The target is a bacterial 8-oxo-dGTP diphosphatase: MNRVTAATFIIVRPSKEILMQLRDADSKRYQNSWCFPGGTVEPDEDEIKTIIREIKEEYELDMDAEDCKELMIHDLSYGVSAKVFVCTPDADQNPVLHEGADMKWMKLDEIKKLQLGFEQEKIIPKLEEFLRDNH

The starting binder is an antibody Fv: VH: EVQLVESGGGLIQPGGSLRLSCAASGFNFDDYGMSWVRQAPGKGLEWVSVIYILGSSYYADSVKGRFTISRDNSKNTLYLQMSSLRAEDTAVYYCARRSNGRLAYWGQGTMVTVSS VL: DIQMTQSPFTLSASVGDRVTITCRASQSIFNFLNWYQQKPGKAPKLLIYAASNLQSGVPSRFSGSESGTDFTLTISSLQPEDFATYYCQQSYSFPRTFGQGTKVEIK

This is the structural model for those sequences.
């Protein structure tokens, strides 16, 4: 059983668009790939507090724990497991990019055409189900 | 059981200052954003302020620059520091626990009267 | 600021009546709309969130719906405890704004 050591966040706005992040060319893994971002769980945090901190650091978006819903555990082939959350910030907040080369709001149909970093294509079926069930 | 209890209201003259407190119990206070909402006598509800779990805060234009929301997680207490009070600040002030823009848990309110 | 316009301002109804209250947003707010009930001398109580979701512990006679920028709260069969003032509230943008309220009175 892999211990969860990372957390991944998927930001969705009212139009059902998802905020994707392009990894920059000097990243150690998955250079120039679109991804759902995230981070390592710190010793004094749980996964929900990790993503709230990372969302603020990477995008300057404010979140509360109840704005984030657990979606799944994503097991990576190199032994890392990430807990994945869908997060819905207040709609009047606008992201400011602080990490990565670019960001873009995309519909799920657009994302399905991308090769994603971190084996994240495996997340898409669960995300689609979640968005369909949550009107 | 979630409980929110406001205190610190009273009669104050225009231009005065007052600090409201909201004692929270029955939930992990650190995990939730908190809001203040007010209601002038015989009037509707008016949102005043929110503070998020990492300390960022937002205000209604009518109170911006005069009111400061804060929290002390070690005491499970939310604060509203009000200064430069005006007659139009007369209201019952409610604290509420925030979740994605909705307020499911409210205190009983504390009355602030600003009158000369 | 997003203005929320409720109608009617006051509504007289009898126990058992179907009651509808309308709230119009001055711009698109998607489903970021809540309904609250308030009785005299009490704090508001959340009834409906995200336009149509029933808050835990709220009777199923309450429901919400949306069409564009128009939002409706419906009480399918009014009960004696439902005589109160009802507020809509948008949670789409800052500042958060409430409608002016609809008072439901006994006929």

The site is mostly acidic loops: Asp62, Asp64, Glu66 and Asp67 in one stretch, Asp90 and Asp92 in another, with helical Ile52 and Lys56 alongside. Binder residues carry H: or L: for the heavy or light chain, numbered sequentially along each, while target residues have no prefix. All structures here are computed, so every effect on binding is a prediction rather than a measurement.

In CDR-H2, H:Ser56 hydrogen-bonds to Lys56 and Asp62. What does H:S56T do to complex formation?

Prediction: Complex formation is disfavoured. The variant cannot be placed reliably on the target. Threonine keeps the hydroxyl, so its extra methyl group may crowd the spot or turn that hydroxyl away from its partners.

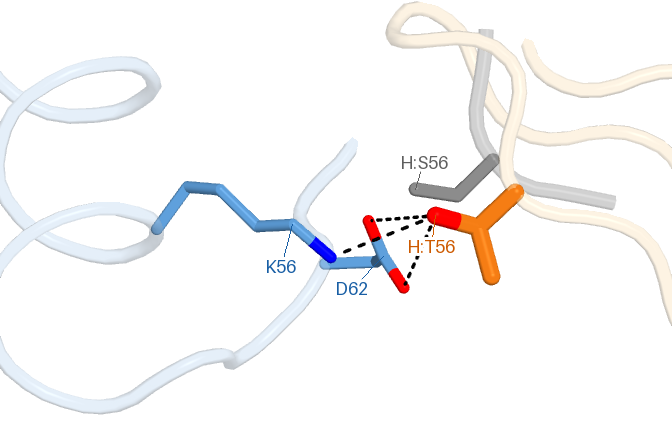
H:S56T beside Lys56 and Asp62, with the old side chain in gray, the new one in orange and target residues in blue. The close-ups each come from a single predicted structure, whose polar contacts are dashed; the discussion ignores those that don't recur across predictions.

The next step combines H:D31K, H:S56R and L:F94Y. Besides the serine, it replaces H:Asp31 in CDR-H1, which forms a salt bridge with Lys49, and L:Phe94 in CDR-L3, which rests against Asp92 and bonds to it through the backbone. How does recognition change?

Prediction: Recognition worsens. No dependable binding geometry emerges. A lysine facing Lys49 may be repelled, and arginine may be too long for the serine's place, but the effects cannot be separated.

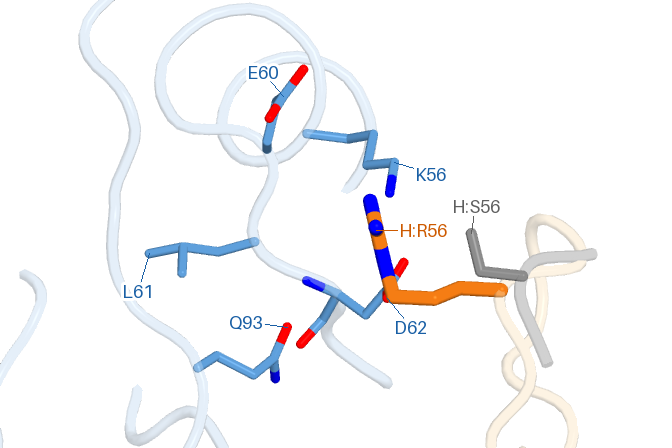
H:S56R, overlaid on the earlier design's pose, with Lys56, Glu60, Leu61, Asp62 and Gln93.

H:Asp30 has no steady target contact, whereas H:Asp31 pairs with Lys49 and H:Ser56 with Lys56 and Asp62. Is the binder worse than the baseline after H:D30E, H:D31Q and H:S56R?

Prediction: Yes, it is expected to bind worse. Its placement is again uncertain. Every variant that enlarges H:Ser56 has lost ground, hinting that small size matters there, though the other mutations may contribute.

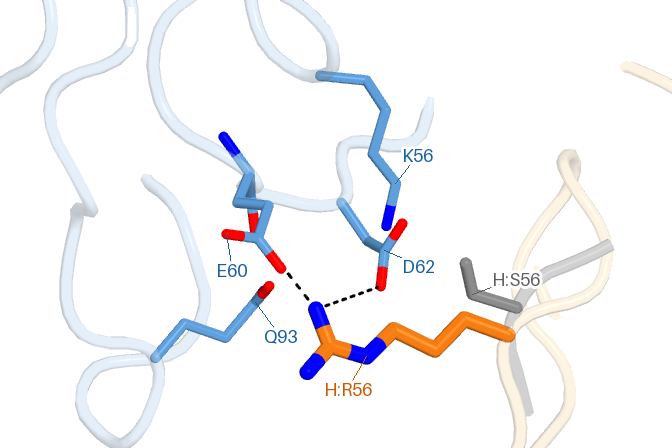
H:S56R among Lys56, Glu60, Asp62 and Gln93.

H:Leu54 in CDR-H2 leans against Ile52. What is the effect of H:L54H on complex formation?

Prediction: The complex is less favoured. The new contacts are unclear, but polar histidine is plausibly a poorer partner for hydrophobic isoleucine.

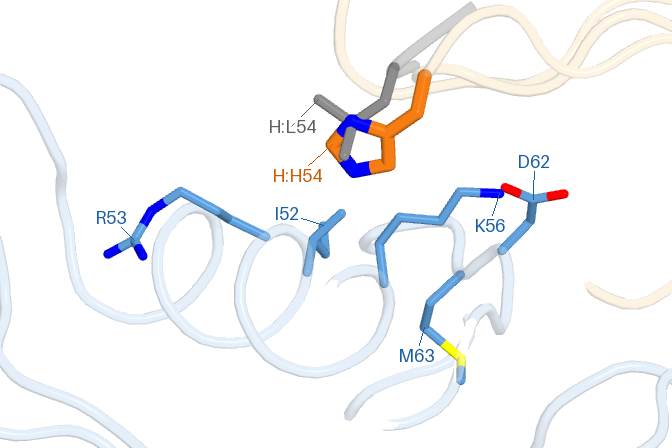
H:L54H with Ile52, Arg53, Lys56, Asp62 and Met63.

H:Arg98 in CDR-H3 forms salt bridges with Asp64, Asp67 and Asp90, as L:Arg96 in CDR-L3 does with Asp90 and Asp92. How do H:R98Y and L:R96K together alter recognition?

Prediction: Recognition suffers. The model offers no trustworthy arrangement. Tyrosine removes a positive charge from a cluster of carboxylates, a likely cost, although the shorter light-chain lysine could also matter.

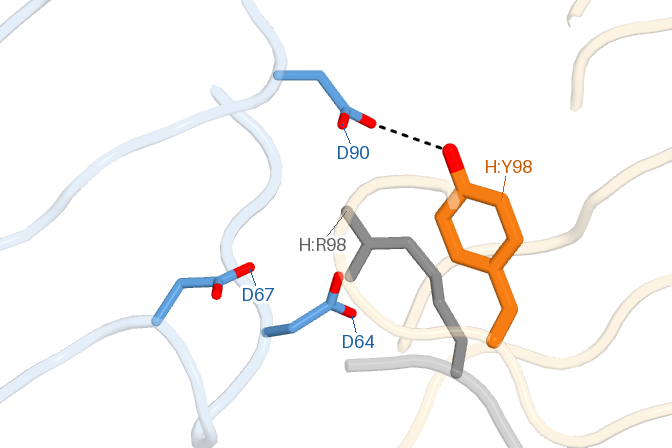
H:R98Y with Asp64, Asp67 and Asp90.

L:Ser91 in CDR-L3 only grazes Asp90. Does L:S91Y make a worse binder than the baseline?

Prediction: Yes, modelled binding is worse. With no reliable structure to inspect, one guess is that the ring is too bulky for this part of the loop. The starting design remains the baseline.

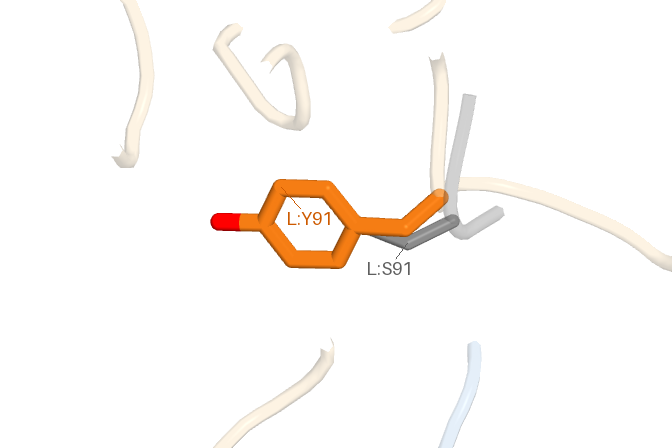
L:S91Y, with no target residue near enough to draw.

Now take H:R98K, H:N100Q and L:F94M. H:Arg98 bridges to Asp64, Asp67 and Asp90. Nearby H:Asn100 lies against Asp67, bonds to it through the backbone and hydrogen-bonds to Thr88, while L:Phe94 sits on Asp92. What happens to complex formation?

Prediction: Complex formation is favoured, and all three mutations enter the baseline. H:Lys98 keeps the salt bridges, H:Gln100 holds Asp67 but loses the Thr88 bond, and L:Met94 retains only the backbone bond to Asp92. Elsewhere, H:Asp31 gains packing with Ala65 and H:Tyr52 with Asp90, while H:Ser99 loses its packing with Glu66. Flexible side chains may let the loops settle better with charge preserved, but no single mutation can take the credit.

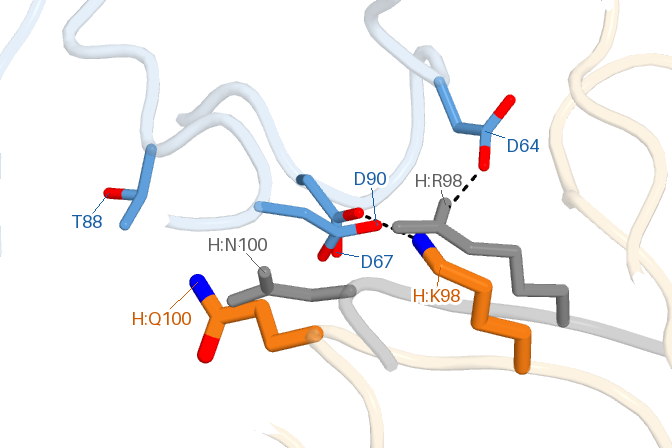
H:R98K and H:N100Q with Asp64, Asp67, Thr88 and Asp90.

In this baseline, H:Asp30 brushes Lys49 and H:Lys98 pairs with the aspartate cluster. How do H:D30Y and H:K98N affect recognition?

Prediction: Recognition worsens sharply. No convincing pose is found. Both variants that neutralise H:98 fare badly, suggesting that its charge matters, though neither changes that position alone.

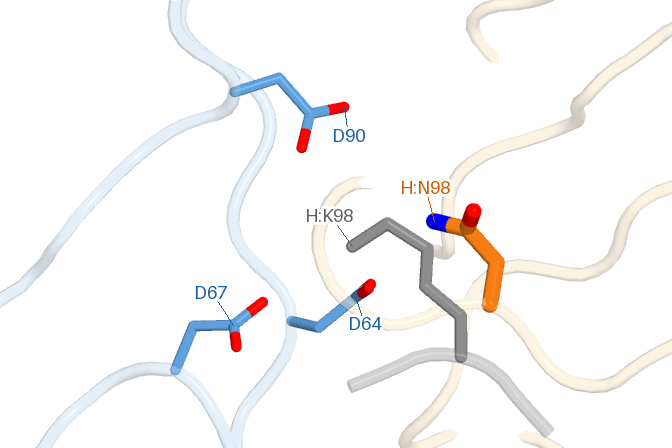
H:K98N with Asp64, Asp67 and Asp90.

H:Gln100 lies against Asp67 and bonds to it through the backbone, and L:Met94 makes a backbone bond to Asp92. Is the binder worse after H:Q100S and L:M94R?

Prediction: No, it is expected to bind about the same, and the baseline stays. Serine keeps the backbone bond and trades packing for another hydrogen bond to Asp67. Arginine trades the backbone bond to Asp92 for packing and a salt bridge. H:Gly101 gains a backbone bond to Asp90, while L:Tyr92 loses packing with Ala91. The gains and losses may simply cancel.

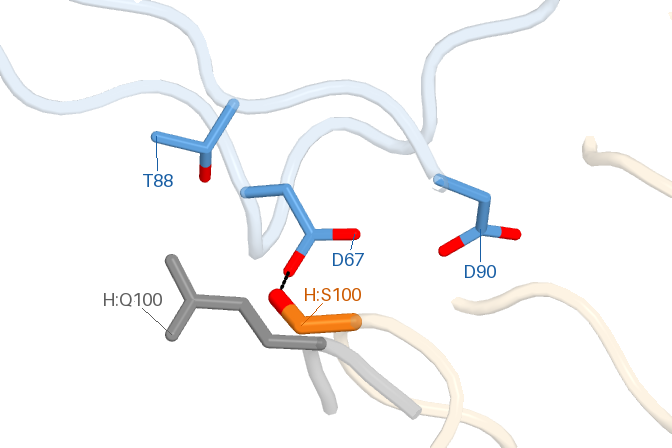
H:Q100S with Asp67, Thr88 and Asp90.

H:Tyr58 in CDR-H2 hydrogen-bonds to Asp62. What does H:Y58S mean for complex formation?

Prediction: Complex formation is strongly disfavoured. The binder's position becomes uncertain. Serine also has a hydroxyl, but probably cannot reach Asp62 without the ring as a spacer.

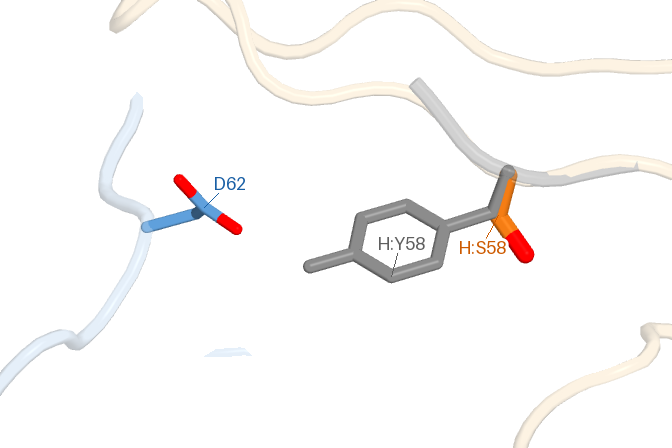
H:Y58S, overlaid on the earlier design's pose, with Asp62.

L:Ser93 in CDR-L3 makes only glancing contact with Asp92. How does L:S93Y alter recognition?

Prediction: Recognition is essentially unchanged, and the mutation is not kept. The ring settles against Asp92 and L:Tyr92 gains packing with Pro14, but L:Met94 loses its backbone bond to Asp92, perhaps offsetting the benefit.

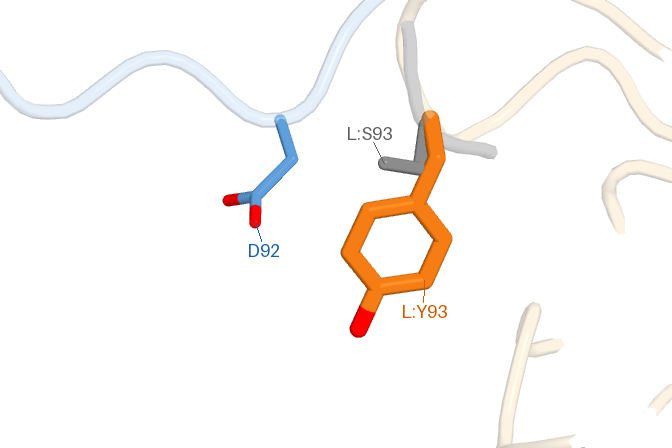
L:S93Y beside Asp92.

In CDR-L1, L:Phe32 rests on Pro14 and L:Phe30 just reaches it. Do L:F30G and L:F32D leave the binder worse than the baseline?

Prediction: No, it is computed to bind better, and both mutations are carried forward. Neither new residue contacts the target steadily, and L:Tyr92 loses packing with Ala91, so the contacts do not explain the gain.

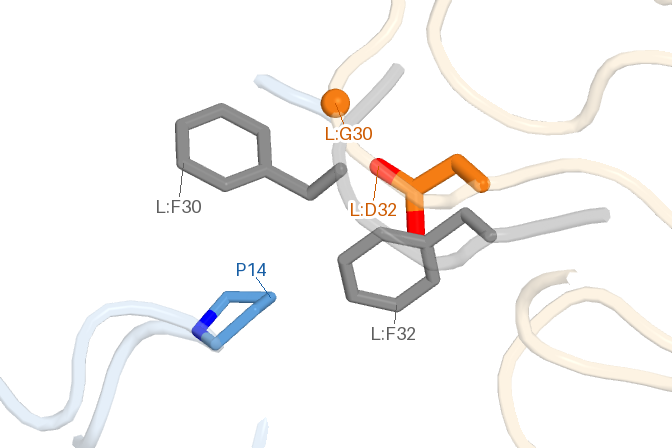
L:F30G and L:F32D with Pro14.

H:Asp30 still only skims Lys49. What does H:D30E alone do to complex formation?

Prediction: Complex formation is about the same, so aspartate stays. Glutamate touches Lys49 just as lightly, as seems reasonable for a swap that preserves charge at the rim of the site.

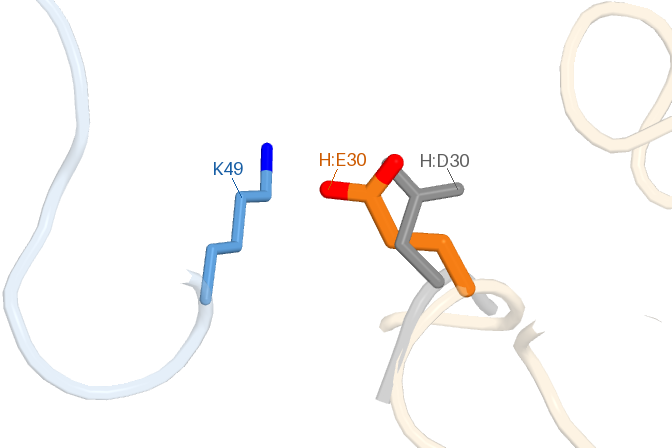
H:D30E beside Lys49.

L:Ser91 now lies at the fringe of Asp90 and Ala91. How does L:S91T change recognition?

Prediction: Recognition improves greatly, and the mutation joins the baseline. Threonine itself only grazes Ala91 and Asp92. Elsewhere, H:Ser99 gains a hydrogen bond to Asp67, H:Gly101 a backbone bond to Asp90, and L:Asp32 packing with Ala91. H:Leu54 loses packing with Lys56, and L:Tyr92 its backbone bond to Asp92. A small branched residue may nudge the neighbouring loops into a better fit where tyrosine would crowd them.

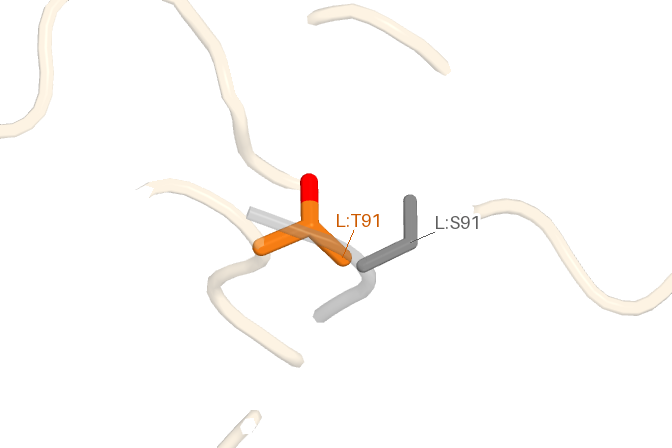
L:S91T, with no target residue close enough to show.

The best design carries H:R98K, H:N100Q, L:F30G, L:F32D, L:S91T and L:F94M. Its interface is modelled with confidence, and it is predicted to bind far better than the start.

Its sequence is: VH: EVQLVESGGGLIQPGGSLRLSCAASGFNFDDYGMSWVRQAPGKGLEWVSVIYILGSSYYADSVKGRFTISRDNSKNTLYLQMSSLRAEDTAVYYCARKSQGRLAYWGQGTMVTVSS VL: DIQMTQSPFTLSASVGDRVTITCRASQSIGNDLNWYQQKPGKAPKLLIYAASNLQSGVPSRFSGSESGTDFTLTISSLQPEDFATYYCQQTYSMPRTFGQGTKVEIK

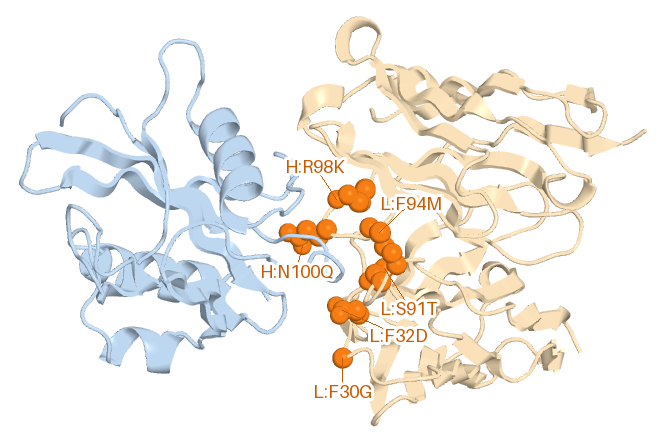
The final complex, with the target in pale blue, the binder in pale orange and mutated side chains as orange spheres.

For this target, the predictions favour positive charge aimed at the aspartates: H:Lys98 at Asp64, Asp67 and Asp90, and L:Arg96 at Asp90 and Asp92. Around these they favour hydrogen-bond donors of suitable reach, with small H:Ser56 and long H:Tyr58 meeting Asp62, plus hydrophobic H:Leu54 against Ile52. H:Tyr32, H:Tyr52 and H:Ile53 also carry the modelled interface, though no step tests them, and the CDR-H3 backbone bonds to Asp67 and Asp90.

On the light chain, the predictions favour threonine at L:91 and do not need the aromatic rings at L:30 and L:32. They argue against neutralising H:98, enlarging H:56, shortening H:58, or putting histidine at H:54 or a bulky ring at L:91. Adding positive charge is no guarantee of better predicted binding, even on a surface this acidic.